The target is a P-loop containing nucleoside triphosphate hydrolase from Asteroideae.

Target sequence: MIGIWGMGGGGKTTLARAVYVHISTYFDCKSFIENVSEASKKFGLKELQEQVLSDVLYDENIYVKSVSDGKNLMKKILPSRKVLVVLDDVDDIEQLEALAGGPNWFTPGSKIIITTRDTHVLVAHHVKFIYNIN

Starting nanobody, numbered sequentially: QVQLQESGGGLVQAGGSLRLSCAASGTITSRNPMGWYRQAPGKERELVAGIKSPRRIVYADSVKGRFTISRDNAKNTVYLQMNSLKPEDTAVYYCAVDLITSLPISDNAPYWGQGTQVTVSS

Backbone model:
Amino acid sequence: MIGIWGMGGGGKTTLARAVYVHISTYFDCKSFIENVSEASKKFGLKELQEQVLSDVLYDENIYVKSVSDGKNLMKKILPSRKVLVVLDDVDDIEQLEALAGGPNWFTPGSKIIITTRDTHVLVAHHVKFIYNIN
Amino acid sequence: QVQLQESGGGLVQAGGSLRLSCAASGTITSRNPMGWYRQAPGKERELVAGIKSPRRIVYADSVKGRFTISRDNAKNTVYLQMNSLKPEDTAVYYCAVDLITSLPISDNAPYWGQGTQVTVSS
């Protein structure tokens, strides 16, 4: 997992979008969730889990019963594919636990990019590669 | 590169209808969200509607029930059917296409049309 942090307006999202566009062709599947902090409040974490799973499976009819069910589905499905997942503007560890809970969710060729204004979220989630862009 | 061509704007009386079209040329897929923003004079640009698939649609609260977004993937074209138009709907309407998979469509989307004027007279 790769973490990118900096103050608001520091170009984190712009950088993450540029990287996503540049490298996405090297992956079997891709998903980009913009503004996770706001989207999780508006739609809930299980809706974001449905969006990631829908993008990975190429199936717009994915249903997640609960956040716990979504975690179990993601652990089962994500390791079978080389995926690029971008989680933009994360502000709570629960968001990472629900959407990218650990390295065992992914095959070694997969890449997970997290942007945040709060580096403590990255440290608490044990993100190994952390970059400050300010 | 993606190029966007809007059409269908114009002058209409309150309560009337218009249908906007936006054709995209270039390399996009059915997974690239498309949508509409609008900007009235002196106001910030605001989301109107976005679509990725028939099941993944977002509307602004101000237009729910009056506007319908749809998409023809074979033509890479998005449509906005605008019914029960009000003077408050007067704005320049911009088509947008994003390269990321999220909805609602972002105002950071890289591709924008030049805009089409919609004027609703009282």
């Amino acid at each position: 997992m790769i973490g990118i942090w900096g103050m608001g307006g520091g170009g984190k999202t712009t950088l993450a979008r540029a990287v996503y566009v540049h490298i996405s062709t090297y992956f079997d599947c891709k998903s980009f969730i913009e503004n996770v902090s706001e989207a999780s409040k508006k739609f809930g974490l299980k809706e974001l889990q449905e969006q990631v799973l829908s993008d990975v499976l190429y199936d717009e009819n994915i249903y997640v019963k609960s956040v716990s069910d979504g975690k179990n589905l993601m652990k089962k499905i994500l390791p079978s594919r080389k995926v690029l997942v971008v989680l933009d503007d994360v502000d709570d560890i629960e968001q990472l636990e629900a959407l990218a809970g650990g390295p065992n969710w992914f095959t070694p060729g997969s890449k997970i990019i997290i942007t945040t204004r709060d580096t403590h979220v990255l440290v608490a989630h044990h993100v190994k590669f952390i970059y400050n862009i300010n | 590169q993606v190029q966007l061509q809007e059409s269908g704007g114009g002058l209409v009386q309150a309560g009337g209808s218009l249908r906007l079209s936006c054709a995209a040329s270039g390399t996009i897929t059915s997974r690239n969200p498309m949508g509409w923003y609008r900007q009235a004079p002196g106001k910030e640009r605001e989301l109107v509607a976005g679509i990725k698939s028939p099941r993944r649609i977002v509307y602004a609260d101000s237009v729910k029930g009056r506007f319908t977004i749809s998409r023809d993937n074979a033509k890479n074209t998005v449509y906005l059917q605008m019914n029960s138009l009000k003077p408050e709907d007067t704005a320049v309407y911009y088509c947008a296409v994003d390269l990321i998979t999220s909805l609602p469509i972002s105002d950071n989307a890289p591709y924008w049309g030049q805009g089409t004027q919609v004027t609703v007279s009282s």

All structures and binding outcomes here are computed predictions, not measurements.

## Step 1

What follows from changing the binder's arginine 31 to proline in CDR1 and isoleucine 100 to proline in CDR3?

Result: The design is predicted to bind much more weakly. Arg31 lay against target Tyr58, and Ile100 against target Arg17, Tyr20 and Phe32. The variant cannot be placed reliably; the prolines may remove this packing or distort the loops.

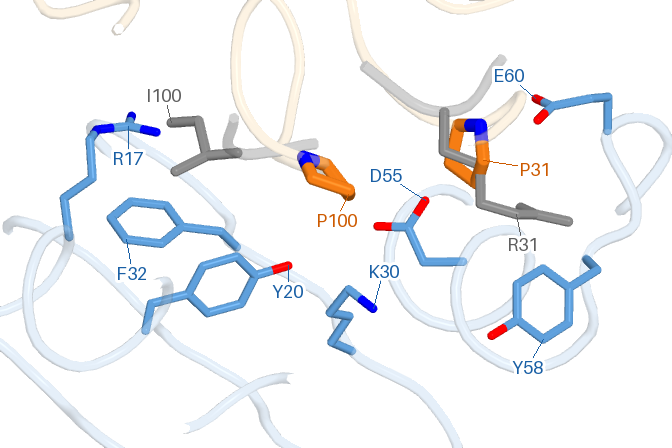
Arginine 31 to proline and isoleucine 100 to proline, with old side chains gray, new ones orange and target residues, including Tyr20, Phe32 and Tyr58, blue. Throughout, dashed lines are the polar contacts of just the one model drawn; a bond that most other predictions lack is treated as absent in the text.

## Step 2

How do leucine 99 to isoleucine and serine 102 to leucine, both in CDR3, fare?

Result: The modelled interaction gets far weaker, with no dependable binding position. Leu99 had no consistent contact, but Ser102 hydrogen-bonded to the backbone of target Phe32, where a bulky leucine may not fit.

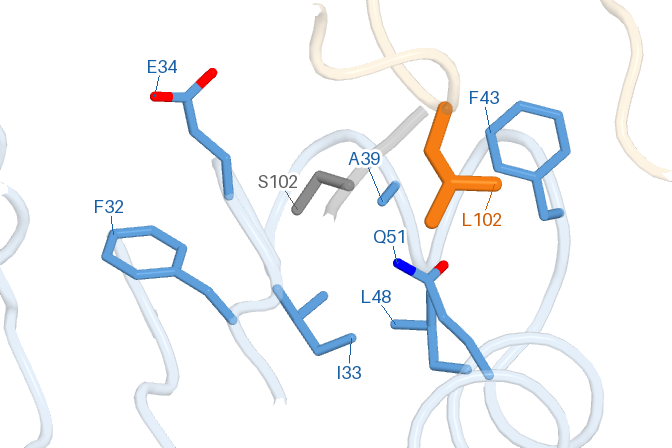
Serine 102 to leucine, overlaid on the earlier pose, near target Phe32 and Gln51.

## Step 3

What about arginine 56 to tyrosine in CDR2 with aspartate 98 to lysine in CDR3?

Result: The pair is expected to hurt greatly. Arg56 formed a salt bridge with target Glu47, and Asp98 with target Arg17. The new arrangement is uncertain, but neither replacement offers the complementary charge.

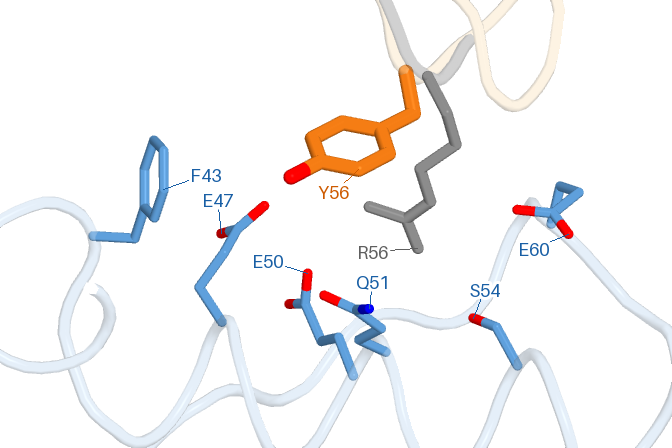
Arginine 56 to tyrosine, overlaid on the earlier pose, near target Glu47 and Glu50.

## Step 4

What comes of arginine 55 to valine in CDR2 and alanine 109 to glutamate in CDR3?

Result: They are predicted to destabilize the complex severely, leaving no trustworthy structure. Arg55 only grazed target Glu60 and Asn61, and Ala109 had no regular partner, so the contacts do not explain the loss.

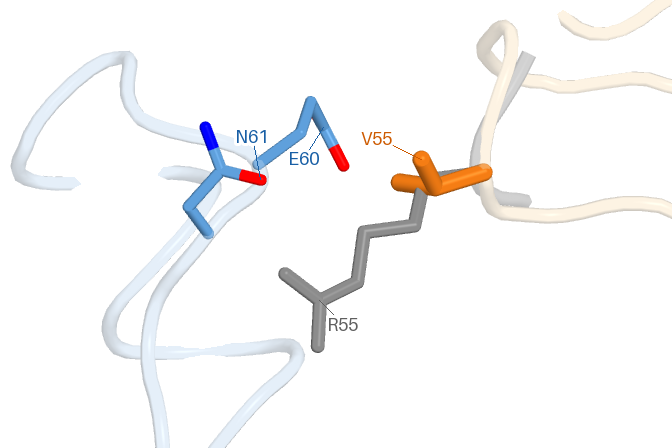
Arginine 55 to valine, overlaid on the earlier pose, near target Glu60 and Asn61.

## Step 5

What does aspartate 107 to tyrosine do in CDR3?

Result: The design is predicted to bind more tightly and replaces the start as the baseline. Asp107 made no lasting contact, whereas Tyr107 rests against target Glu34 and Asn35 and hydrogen-bonds to Glu34 through its own backbone. Binder Ile105 also gains packing against target Lys42 and Phe43. A neutral ring probably suits Glu34 better than another acid does.

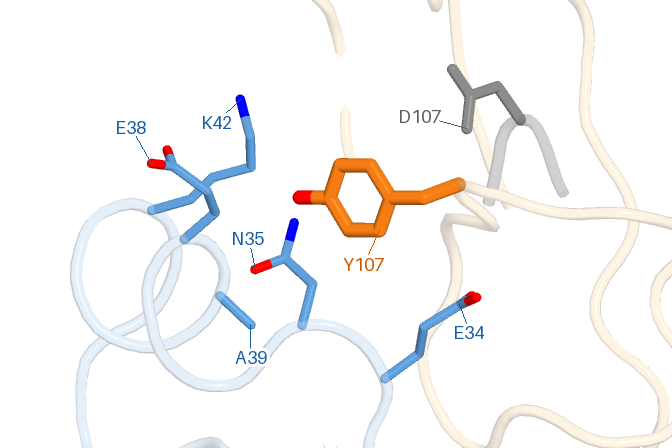
Aspartate 107 to tyrosine near target Glu34 and Asn35, with the old binder overlaid on the new pose.

## Step 6

How do isoleucine 105 to threonine and proline 110 to threonine in CDR3 affect binding?

Result: The modelled interaction gets stronger, and both substitutions join the baseline. Thr105 keeps contact with target Phe43 but not Lys42, while position 110 still only brushes target Arg17. Nearby contacts shift: binder Thr101 gains packing against target Phe32 and Glu34, while binder Tyr107 loses its backbone bond. Neither substitution can be credited alone.

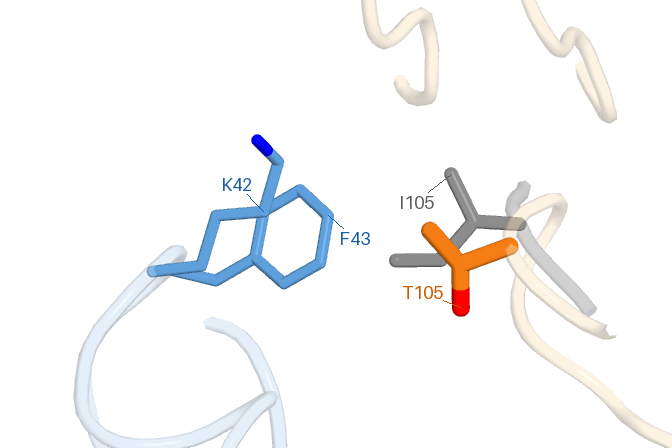
Isoleucine 105 to threonine beside target Lys42 and Phe43.

## Step 7

What happens with arginine 56 to glycine and serine 102 to threonine?

Result: This combination is expected to hurt. Gly56 loses the arginine's salt bridge to target Glu50 and hydrogen bond to Gln51. Thr102 bonds to target Gln51 and Asp55 but loses serine's bonds to the Phe32 backbone, perhaps because its extra methyl group crowds the site.

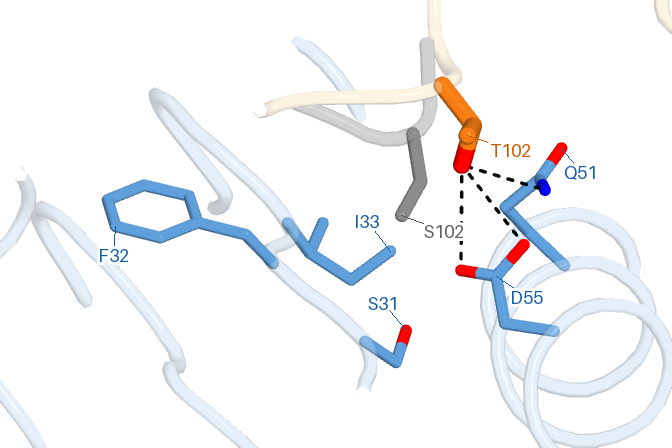
Serine 102 to threonine among target Phe32, Gln51 and Asp55.

## Step 8

How does serine 53 to glycine in CDR2 fare alongside threonine 105 to aspartate?

Result: The variant is predicted to bind more weakly. Gly53 gives up packing against target Glu60, while Asp105 stays against target Phe43 and gains a salt bridge with Lys42. A looser CDR2, or the cost of a charge beside a nonpolar ring, may outweigh that bridge.

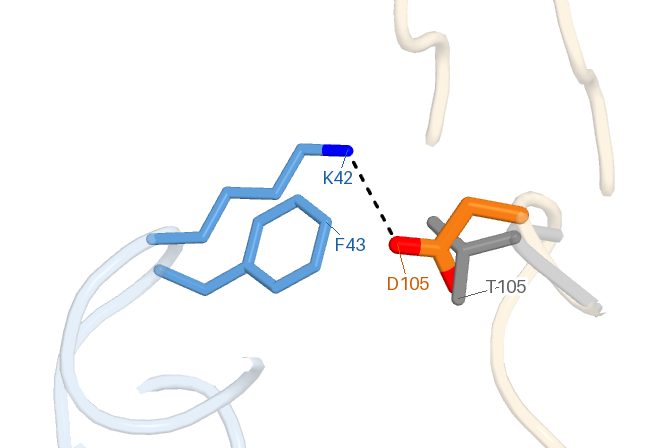
Threonine 105 to aspartate beside target Lys42 and Phe43.

## Step 9

What if serine 53 to glycine comes with serine 102 to asparagine?

Result: The modelled interaction gets much weaker. Position 53 again lets go of target Glu60, and Asn102 bonds to target Asp55 but no longer to the Phe32 backbone. Binder Lys52 also loses its bridge to Asp55. Leucine, threonine and asparagine may all be too large at 102, though none is tested alone.

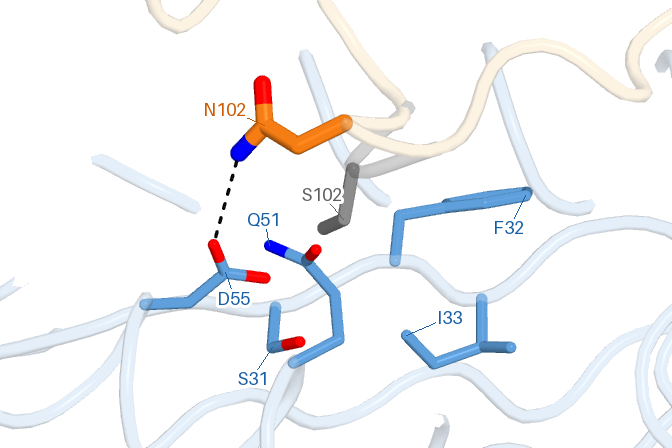
Serine 102 to asparagine among target Phe32, Gln51 and Asp55.

## Step 10

What is the effect of serine 106 to glycine in CDR3?

Result: Predicted binding is essentially unchanged, so the baseline stays. A hydrogen bond to target Glu34 disappears, but binder Thr105 gains one to that residue's backbone, possibly compensating.

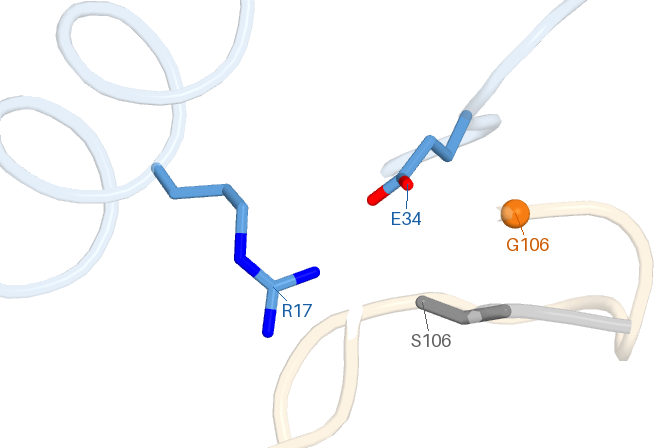
Serine 106 to glycine near target Arg17 and Glu34.

## Step 11

What do arginine 55 to glutamine and tyrosine 59 to tryptophan do in CDR2?

Result: They are predicted to destabilize the complex. Arg55 lightly touched target Glu50 and the loop from Glu60 to Tyr63; Gln55 only skims Asn61. Trp59 loses the tyrosine's faint contact with target Lys42. Such light contacts explain little, though losing a positive charge near acids may matter.

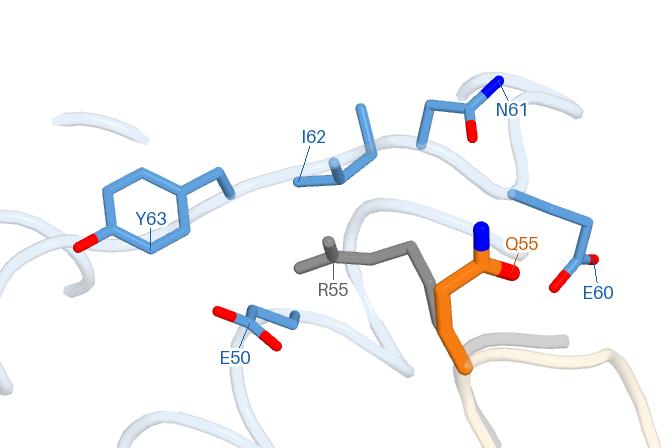
Arginine 55 to glutamine near target Glu50, Glu60 and Asn61.

## Step 12

How about arginine 31 to glycine with leucine 103 to phenylalanine in CDR3?

Result: Far weaker binding is predicted. Gly31 forfeits a whole network on the target: salt bridges with Asp55 and Glu60, hydrogen bonds to the Ser54 and Asp55 backbone, and packing against Tyr58. Phe103 keeps leucine's contact with target Phe43 but not Gln51. Either substitution could contribute.

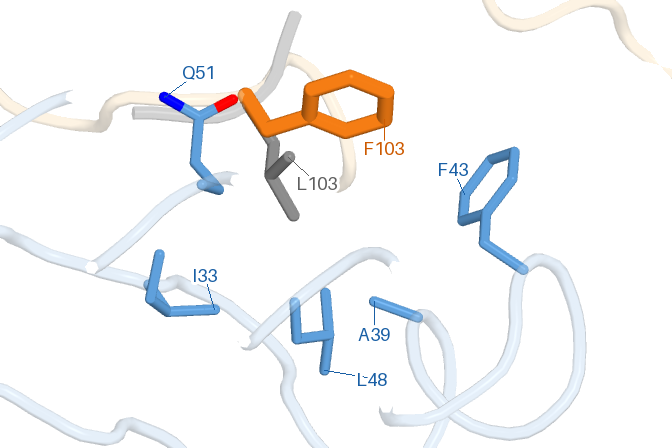
Leucine 103 to phenylalanine among target Ile33, Phe43, Leu48 and Gln51.

## Step 13

What happens when serine 53 to asparagine accompanies serine 106 to glycine?

Result: The pair is predicted to stabilize the complex and enters the baseline. Asn53 only grazes target Glu60, where serine packed, and Gly106 again drops the bond to target Glu34. Elsewhere, binder Arg31 and Arg55 gain packing against target Glu60 and Tyr63 respectively, and binder Asp61 bridges to target Lys42. Since Gly106 alone was neutral, Asn53 probably helps indirectly, by itself or with the glycine.

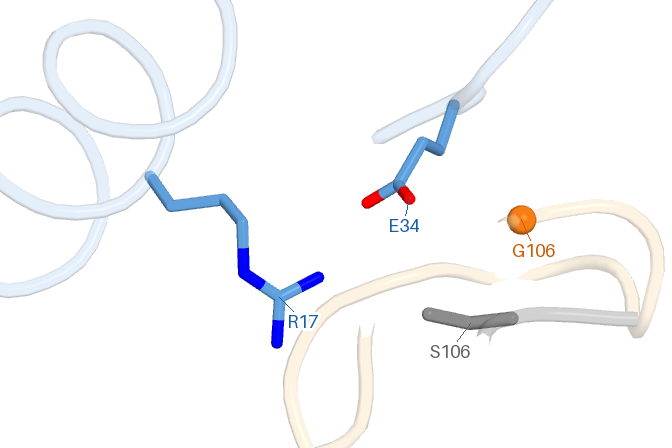
Serine 106 to glycine beside target Arg17 and Glu34.

## Step 14

How do arginine 56 to histidine and isoleucine 100 to lysine fare?

Result: They are expected to hurt badly, and no reliable placement emerges. Arg56 engaged target Glu50 and Gln51, while Ile100 nestled among target Arg17, Tyr20, Val21 and Phe32. Histidine is shorter and mostly neutral, and lysine likely suits neither the nonpolar patch nor Arg17's charge.

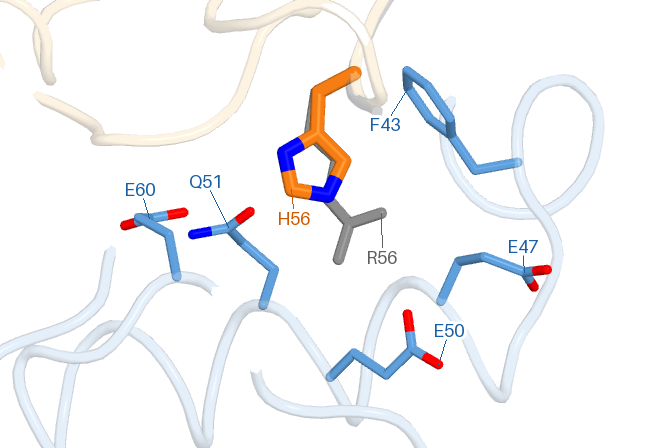
Arginine 56 to histidine, overlaid on the earlier pose, near target Glu50 and Gln51.

## Step 15

What follows from asparagine 108 to serine in CDR3?

Result: The design is predicted to bind much more weakly. Asn108 lay against target Arg17 and Glu34, bonding to Glu34 through both backbone and side chain. Ser108 hardly reaches either, so this lone substitution suggests that asparagine's length and amide matter.

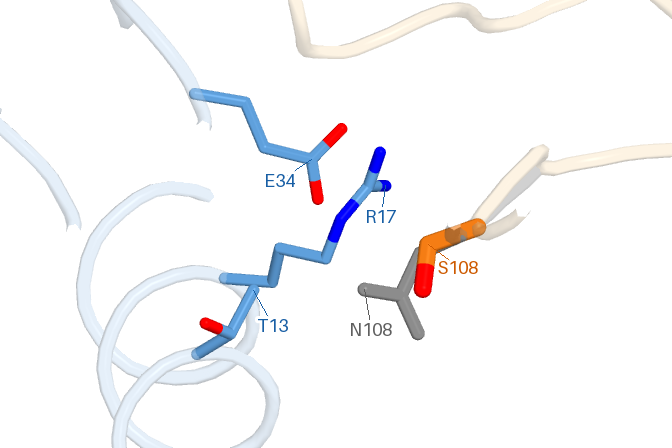
Asparagine 108 to serine near target Thr13, Arg17 and Glu34.

## Step 16

What comes of lysine 52 to tyrosine in CDR2 with glycine 106 to aspartate?

Result: The modelled interaction gets far weaker, and its geometry is uncertain. Tyrosine cannot replace Lys52's salt bridges to target Asp55 and Glu60, and Asp106 may repel target Glu34, which the glycine just touched.

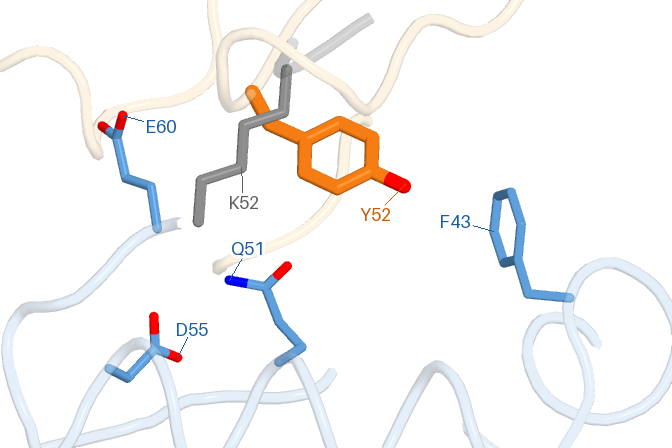
Lysine 52 to tyrosine near target Gln51, Asp55 and Glu60.

## What the predictions favor

The best design, from step 13, carries serine 53 to asparagine, isoleucine 105 to threonine, serine 106 to glycine, aspartate 107 to tyrosine and proline 110 to threonine. It is predicted to bind far more tightly than the start, with moderate confidence in its interface.

Final sequence: QVQLQESGGGLVQAGGSLRLSCAASGTITSRNPMGWYRQAPGKERELVAGIKNPRRIVYADSVKGRFTISRDNAKNTVYLQMNSLKPEDTAVYYCAVDLITSLPTGYNATYWGQGTQVTVSS

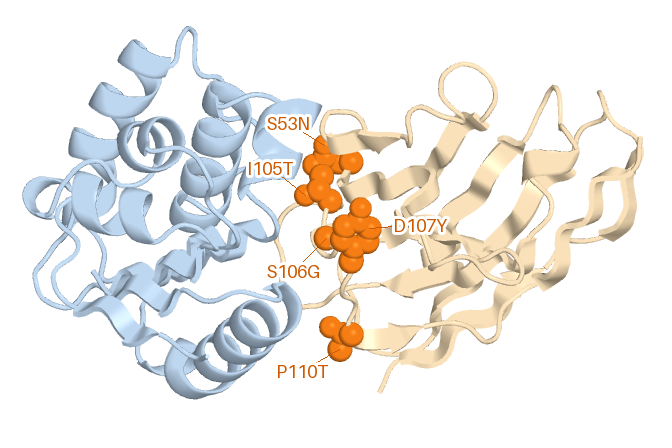
The final complex, with the target pale blue, the binder pale orange and side chains that differ from the start as orange spheres.

In CDR1 and CDR2, the predictions favor positive side chains: Arg31 and Lys52 facing target Asp55 and Glu60, and Arg55 and Arg56 facing target Glu50.

In CDR3, they favor acidic Asp98 opposite target Arg17, nonpolar Ile100 against target Tyr20, Val21 and Phe32, and nonpolar Leu103 against target Ile33, Phe43 and Leu48. Thr101, small Ser102 and Thr105 hydrogen-bond along the target backbone at Phe32 and Glu34. Aromatic Tyr107 and the amide of Asn108, both beside target Glu34, have the clearest support, from single substitutions.

The predictions disfavor shortening Asn108. Less certainly, because the substitutions come in pairs, they also disfavor removing those positive charges, reversing the charge at 98, enlarging Ser102, placing proline or lysine at 100, and adding acids at 105, 106 or 109.